# Side-chain substitutions in a nanobody designed against acetolactate synthase

The site on acetolactate synthase posed a problem of mixed chemistry. Its β-strands presented valines, alanines and threonines alongside glutamines and charged side chains, so a binder had to cover nonpolar surface while accommodating the polar groups around it. All structures and binding changes described here came from a computational model, and none was observed experimentally.

Target sequence: MEWKFQLTAAARPRVLSRVMQLFDQQSLNVRSLVFTQTAEVIVIQALVEVEAALAQRLQAKLYRQIDLREVMLTACEERLSGIIEEKVMP

Starting nanobody: QVQLQESGGGLVQAGGSLRLSCAASGRTDGIAVMAWFRQTPGKEREFVAAIFWRSGSTLYADSVKGRLTISRGNAKNTVSLQMNVLKPDDTAVYYCAALAWEGDTIDAYWGQGTQVTVSS

This is the structural model for those sequences.
């Protein structure tokens, strides 16, 4: 199941790498990553294929990271069936 | 699209207080961070304070710590900047800013600014 993680943080060194290390420790399939950093704040959005129980545990672990201020988790339950289904060519 | 409108600027005597407000309208459901910046003529915009919208956590520039306070305003989708013990150096145009998700992107929005003038 695909989950959207939306993270906000104070702009400090190695915030992105610490986040990615947590995903790597669970061998997760990160399907997309958006990272924006200003001088003051970092915002990250990750689409991750993961089971619901693990997604909630990762949210809790991320929340304990130094510099992370918000961790929002949203289920991406509407999938385009065309993306999953290979087209049968006429 | 987020529209930002500042209010509350004006002329105040040194040592005095002022409260700025910023109202966000439009597609506000994606707001992640709201912030205040200030600018004096001939200088770059300077960060003042930010509030992380869902947690309420705050962040301040060292130059204003302890004197200026960012908080959610009383009205929906508003942020306030309480400014205490004002100094002439606080004279600037104060801008409200927001970072907001728009689908898979994060966009920055700015207000038009409100003038704060601190006389000695």
């Amino acid at each position: 199941m695909e989950w959207k993680f939306q993270l906000t943080a104070a702009a400090r060194p190695r915030v992105l790498s610490r986040v990615m290390q947590l995903f790597d420790q669970q061998s997760l399939n990160v399907r997309s990553l958006v990272f924006t950093q200003t001088a003051e704040v970092i915002v990250i959005q990750a689409l991750v294929e993961v089971e619901a129980a693990l997604a909630q545990r990762l949210q809790a672990k991320l929340y304990r990271q130094i510099d992370l201020r918000e961790v929002m988790l949203t289920a991406c339950e509407e999938r385009l069936s065309g993306i999953i289904e290979e087209k049968v060519m006429p | 699209q987020v529209q930002l409108q500042e209010s509350g600027g004006g002329l105040v005597q040194a040592g005095g207080s002022l409260r700025l407000s910023c109202a966000a309208s439009g597609r506000t459901d994606g707001i992640a961070v709201m912030a205040w910046f200030r600018q004096t003529p001939g200088k770059e915009r300077e960060f003042v304070a930010a509030i992380f919208w869902r947690s309420g956590s705050t962040l301040y520039a060292d130059s204003v710590k302890g004197r200026l306070t960012i908080s959610r305003g009383n009205a929906k989708n508003t942020v306030s900047l309480q400014m205490n013990v004002l100094k002439p150096d606080d004279t600037a145009v104060y801008y409200c800013a927001a970072l907001a998700w728009e689908g898979d992107t994060i966009d920055a929005y700015w207000g038009q600014g409100t003038q704060v003038t601190v006389s000695s």

Residues were numbered sequentially along each chain, without an antibody numbering scheme. Initially, the nanobody's CDR2 loop lay against target Thr8, Ala9, Val41, Arg69, Glu70 and Met72. CDR3 covered the region around Val43 and Gln45, while framework residues Phe37 and Phe47 met target Glu40. Each variant was made from, and compared with, the working design, meaning the best design up to that point. All substitutions were in the nanobody.

## 1. Phe52Ile

Phe52 in CDR2 lay against target Thr8, Ala9, Val41, Arg69 and Glu70. With isoleucine there, predicted binding was reduced. The model could not place the variant reliably, but a smaller, branched side chain probably could not cover the same span as the flat ring.

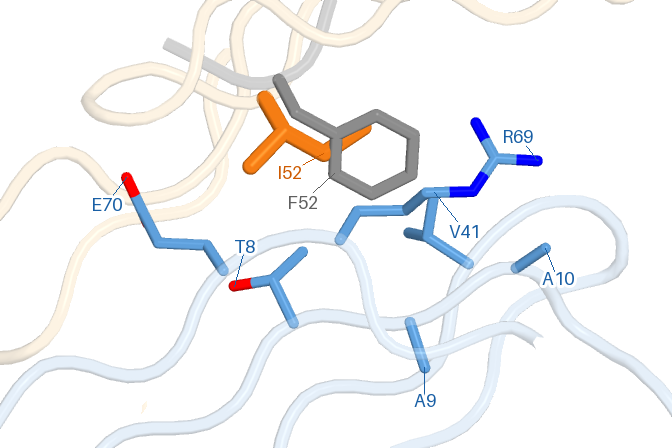
Phe52Ile near target Thr8, Ala9, Val41, Arg69 and Glu70, with the old side chain gray, the new one orange and target residues blue. Here and below, any dashes link polar atoms that lie close in one sampled model; the text counts only contacts that most of the models share.

## 2. Leu99Ile

Leu99 in CDR3 only grazed target Thr38 and Val41. Its isomer isoleucine ranked lower and gave no dependable binding geometry. Such light contacts did not explain the loss, although branching nearer the backbone may have disturbed the loop.

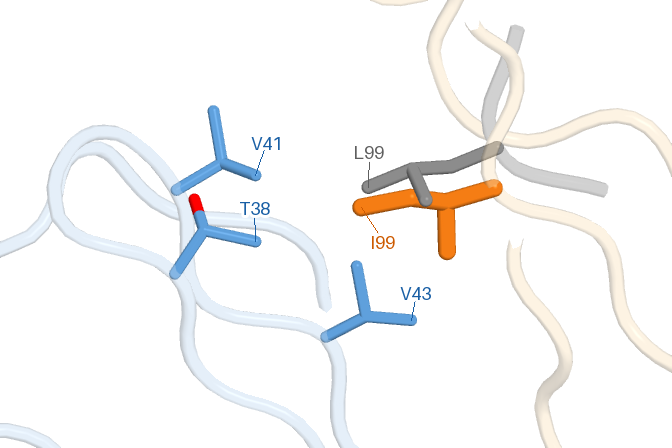
Leu99Ile beside target Thr38, Val41 and Val43.

## 3. Arg54Phe

Arg54 in CDR2 rested against target Glu70 and Met72, and its backbone hydrogen-bonded to Glu70. Phenylalanine was predicted to be harmful, and the complex became uncertain. A rigid, neutral ring may have suited this acidic neighborhood less well than a flexible, positive side chain.

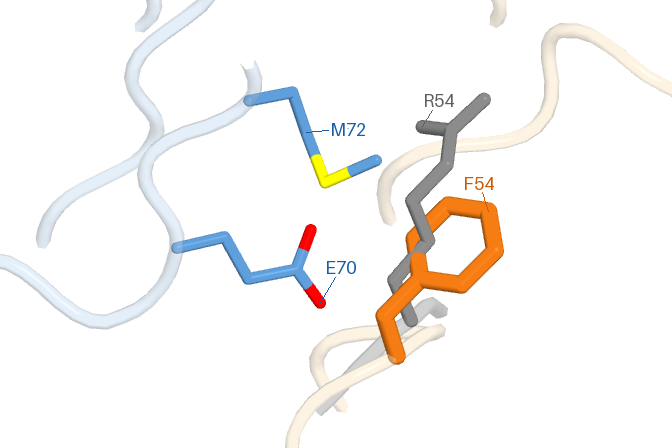
Arg54Phe with target Glu70 and Met72.

## 4. Leu99Phe

Leu99, at the margin of target Thr38 and Val41, was enlarged to phenylalanine. The result was a predicted loss, with no well-defined placement on the target. Sparse contact with the target evidently need not have meant spare room for a ring.

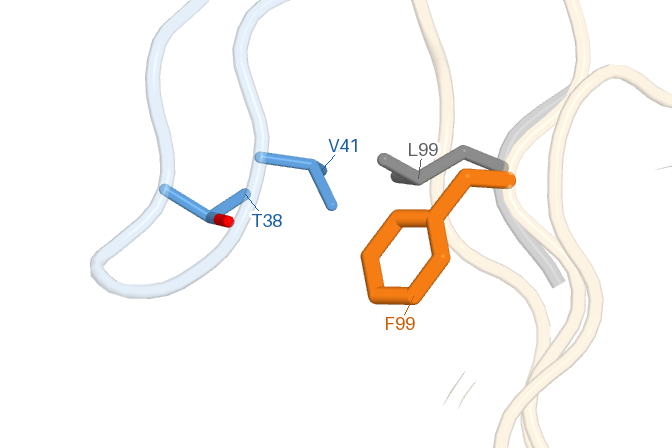
Leu99Phe laid onto the earlier pose, near target Thr38 and Val41.

## 5. Val33Ile

Val33 in CDR1 just reached target Val41. The isoleucine variant ranked higher and became the working design. Ile33 sat firmly against Val41, suggesting that one extra carbon closed a small nonpolar gap while preserving the branching of valine.

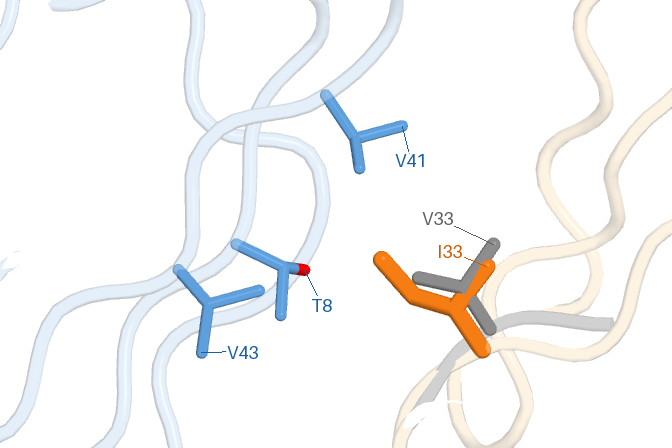
Val33Ile facing target Thr8, Val41 and Val43.

## 6. Phe52Leu/Ser57Asn

In CDR2, Phe52 spanned target Thr8, Ala9, Val41, Arg69 and Glu70, while Ser57 touched and hydrogen-bonded to Arg69. The double variant was much less likely to bind, by the model, and its position was unresolved. Losing the ring was a plausible cause, given variant 1, but the effect of Asn57 could not be separated.

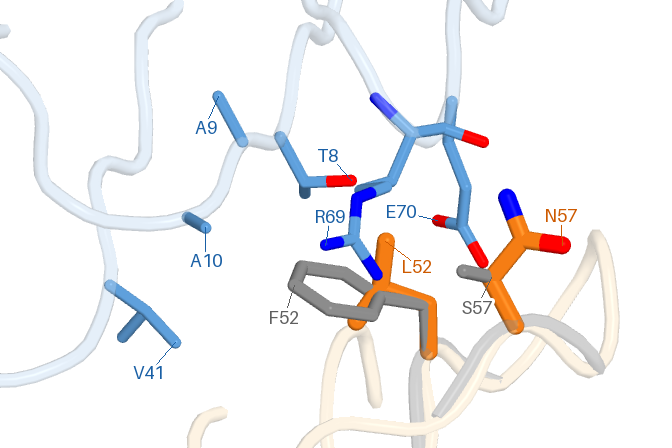
Phe52Leu/Ser57Asn laid onto the earlier pose, near target Thr8, Ala9, Val41, Arg69 and Glu70.

## 7. Trp101Leu

Trp101 in CDR3 lay across target Val43, Ile44 and Gln45. Leucine brought a large predicted loss, and no trustworthy complex emerged. This stretch of strand probably needed a flat face, which leucine lacked despite being hydrophobic.

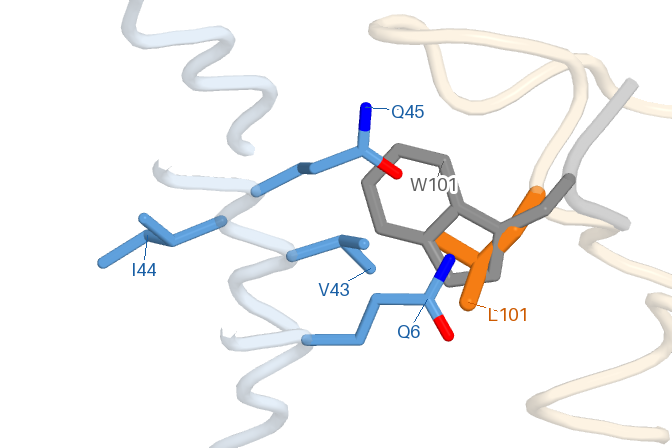
Trp101Leu laid onto the earlier pose, near target Gln6, Val43, Ile44 and Gln45.

## 8. Phe52Tyr/Trp101Tyr

Tyrosine replaced both Phe52, which bridged from target Thr8 and Val41 to Arg69 and Glu70, and Trp101, which covered Val43 to Gln45. The variant ranked far lower and could not be positioned with confidence. Both sites remained aromatic, so a hydroxyl buried without a partner may have been costly, though neither substitution was tested alone.

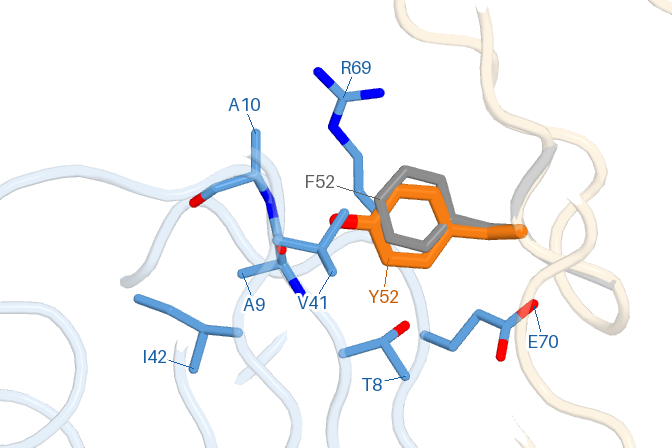
Phe52Tyr laid onto the earlier pose, near target Thr8, Ala9, Val41, Arg69 and Glu70.

## 9. Gly56Glu/Ser57Asp

Gly56 in CDR2 had no persistent target contact, and Ser57 leaned on and hydrogen-bonded to target Arg69. Predicted binding was improved, and both substitutions entered the working design. Asp57 lay against Arg69 without the former hydrogen bond, while Glu56 brushed Glu70. Negative charge near the arginine may have helped, but the gain could be assigned only to the pair.

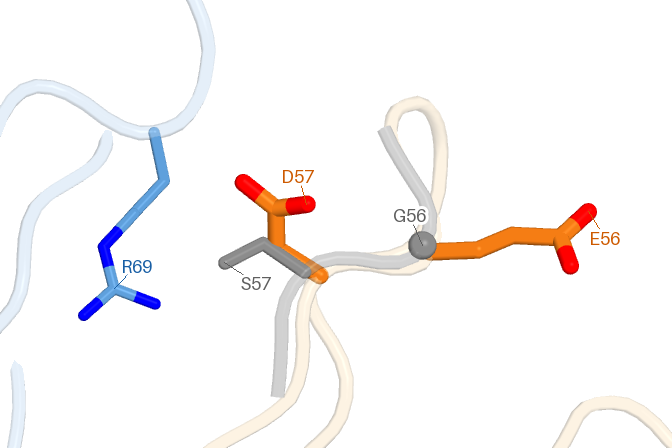
Gly56Glu/Ser57Asp beside target Arg69.

## 10. Leu99Phe

Leu99 now lightly touched target Val43 as well as Thr38 and Val41. In this background, phenylalanine was predicted to be very harmful, and the binding geometry was again uncertain. The intervening substitutions had apparently made no room for the ring.

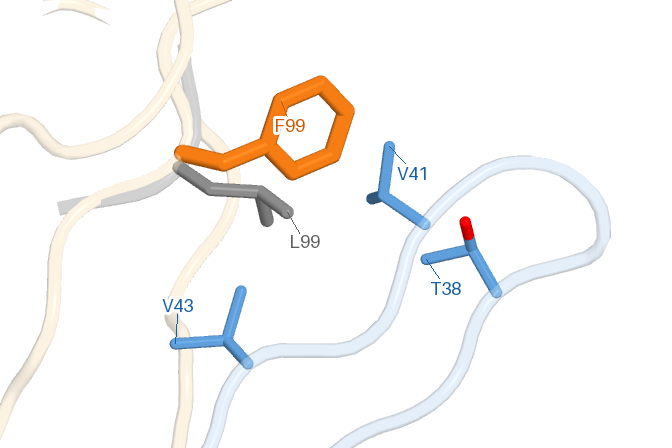
Leu99Phe laid onto the earlier pose, near target Thr38, Val41 and Val43.

## 11. Leu59Phe

Leu59 in CDR2 rested on target Ala10. Phenylalanine sharply reduced predicted binding and left no reliable complex. Leucine may already have filled the space over this small residue, so that a longer, stiffer side chain crowded the interface.

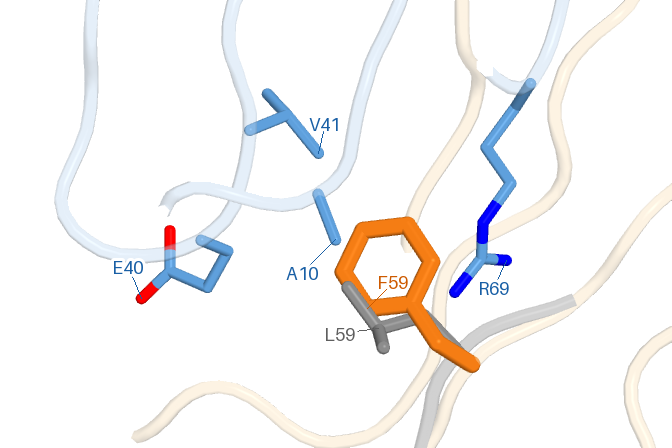
Leu59Phe laid onto the earlier pose, near target Ala10, Glu40, Val41 and Arg69.

## 12. Trp53Thr/Ile106Thr

Trp53 in CDR2 made a backbone hydrogen bond to target Glu70, and Ile106 in CDR3 covered target Thr36 and Val43. Threonine at both positions gave a large predicted loss, with the placement left in doubt. Thr106 would have offered less nonpolar surface, and removing Trp53 might have reshaped CDR2. Either or both could have been responsible.

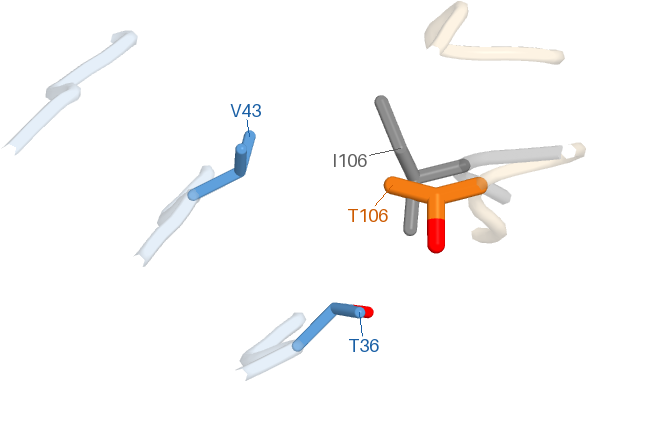
Ile106Thr laid onto the earlier pose, near target Thr36 and Val43.

## 13. Leu99Pro

Leu99, in slight contact with target Thr38, Val41 and Val43, was changed to proline. The variant ranked far lower and had no credible pose. Proline restricts the backbone and removes its amide hydrogen. Together with the isoleucine and phenylalanine results, this suggested that leucine's particular shape supported CDR3.

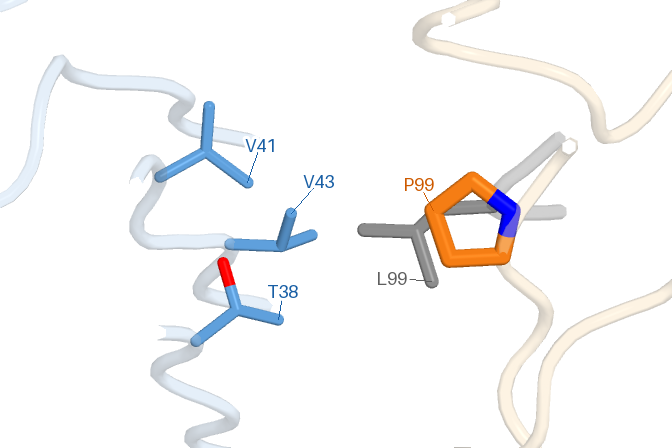
Leu99Pro laid onto the earlier pose, near target Thr38, Val41 and Val43.

## 14. Trp101Phe

Trp101 at this stage contacted target Gln6, Val34, Val43, Ile44 and Gln45. Phenylalanine produced a predicted gain and was carried into the working design. Phe101 retained Gln6, Val43 and Gln45, while binder Ile106 took over Val34 and Ile44. The smaller ring seemingly kept the flat face that leucine had lacked and let Ile106 settle closer.

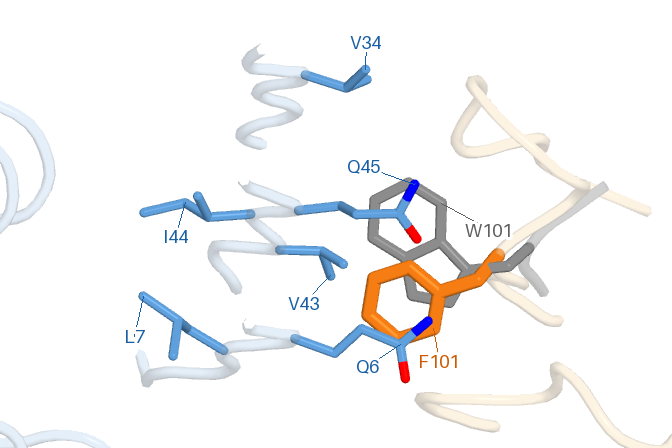
Trp101Phe with target Gln6, Val34, Val43, Ile44 and Gln45.

## 15. Leu99Phe/Asp107Asn

In CDR3, Leu99 skimmed target Thr36, Thr38, Val41 and Val43, whereas Asp107 had no lasting target contact. By the model, the variant was much less likely to bind. Phe99 pressed against Thr38, Asn107 stayed clear of the target, and binder Ile106 lost contact with Thr36. Earlier results made the ring the likelier cause, perhaps through displacement of the loop.

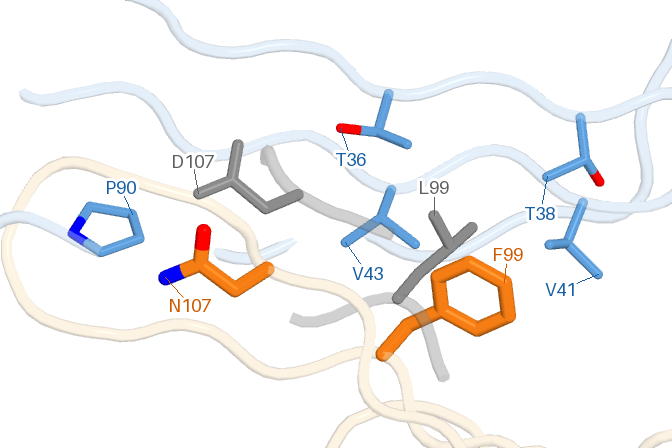
Leu99Phe/Asp107Asn with target Thr36, Thr38, Val41 and Val43.

## 16. Thr105Ser/Asp107Asn

Thr105 in CDR3 made glancing contact with target Val34, and Asp107 did not engage the target. Predicted binding was essentially unchanged, and the pair was not retained. Ser105 still grazed Val34 and Asn107 made no steady contact, as expected of peripheral positions. A salt bridge appeared between binder Asp57 and target Arg69 without evident net benefit.

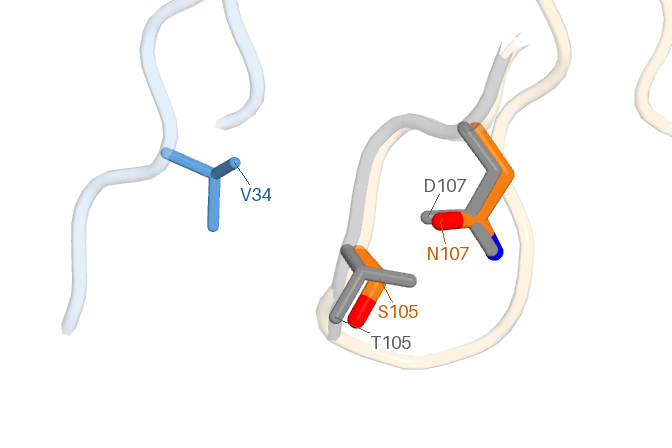
Thr105Ser/Asp107Asn near target Val34.

## 17. Ser55Ala

Ser55 in CDR2 lay against target Glu70 and hydrogen-bonded to it through both backbone and side chain. Alanine was predicted to be harmless but no better, so the working design kept serine. Ala55 preserved the backbone bond and the close contact, implying that the hydroxyl was dispensable. Elsewhere, the Asp57 salt bridge to target Arg69 appeared, and binder Ile33 lost contact with target Thr8.

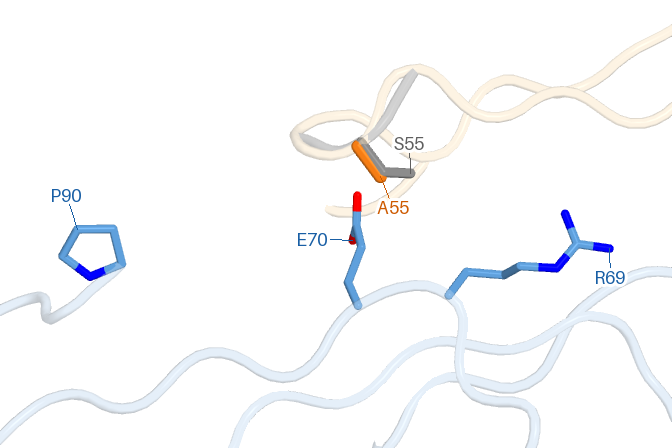
Ser55Ala with target Arg69, Glu70 and Pro90.

## 18. Leu99Phe

Leu99, still loosely touching target Thr36, Thr38, Val41 and Val43, was replaced by phenylalanine with Asp107 left intact. A large predicted loss followed. Phe99 again lay against Thr38, and this firmer contact did not itself explain the outcome. The ring alone was thus enough to produce a loss like that of variant 15, possibly by distorting CDR3.

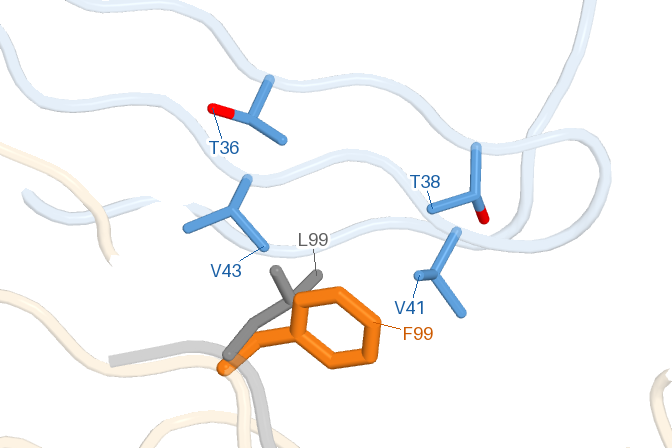
Leu99Phe with target Thr36, Thr38, Val41 and Val43.

## 19. Ser55Gly

Ser55, with its close contact and hydrogen bonds to target Glu70, was trimmed to glycine. This variant ranked far lower. The backbone bond survived and the Asp57 salt bridge to target Arg69 formed, but the side-chain contact with Glu70 disappeared. Since alanine had been tolerated, the β-carbon probably mattered, either by touching Glu70 or by limiting loop flexibility.

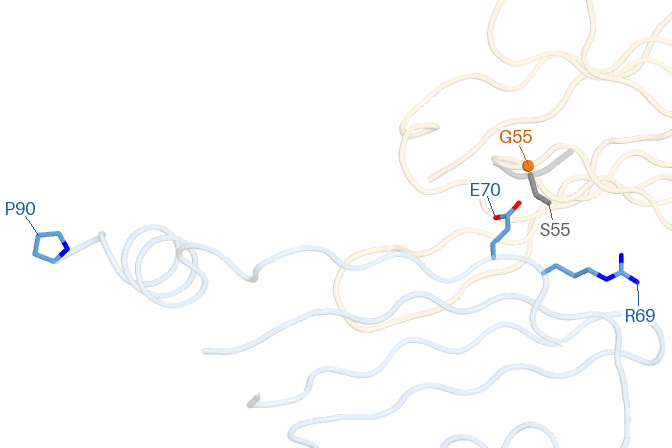
Ser55Gly with target Arg69, Glu70 and Pro90.

## The final design and what the target favored

The best design was variant 14, carrying Val33Ile/Gly56Glu/Ser57Asp/Trp101Phe. It ranked far higher than the starting nanobody, and its interface was modelled with confidence.

Final nanobody: QVQLQESGGGLVQAGGSLRLSCAASGRTDGIAIMAWFRQTPGKEREFVAAIFWRSEDTLYADSVKGRLTISRGNAKNTVSLQMNVLKPDDTAVYYCAALAFEGDTIDAYWGQGTQVTVSS

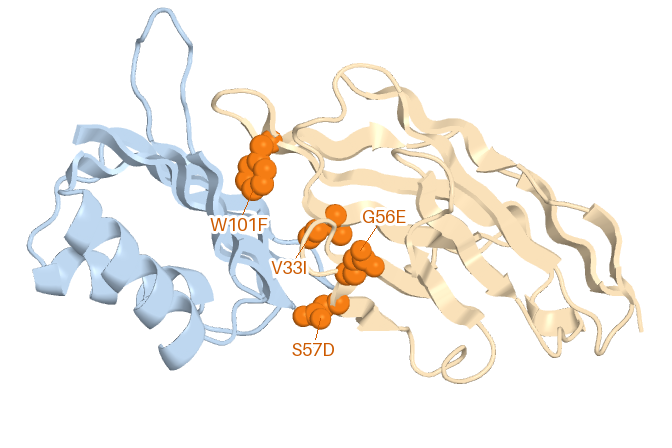
The whole final complex, with the target pale blue, the nanobody pale orange and side chains that differ from the start shown as orange spheres.

The predictions favored closely fitted nonpolar side chains over the target's strands. Binder Phe52 spanned target Thr8, Ala9, Val41, Arg69 and Glu70, with Ile33 adjoining it on Thr8 and Val41, and Leu59 covering Ala10. In CDR3, a compact aromatic ring at position 101 suited target Gln6, Val43 and Gln45, beside Ile106 on Val34, Thr36, Val43 and Ile44. Leucine was preferred at position 99 despite its slight contacts. Framework Phe47 met target Glu40.

At the polar edge, binder residues 53 to 55 held target Glu70 through backbone hydrogen bonds, and the Gly103 backbone bonded to Gln45. The model preferred arginine to phenylalanine at 54, a small residue with a β-carbon at 55, and the acidic Glu56/Asp57 pair near target Arg69. Positions 105 and 107 tolerated a conservative joint change.

The predictions argued against aliphatic replacements for the rings at 52 and 101, tyrosine at both together, threonine at both 53 and 106, phenylalanine at 59, glycine at 55, and isoleucine, phenylalanine or proline at 99. Overall, they favored small adjustments of fit that preserved the aromatic contacts and the backbone hydrogen bonds.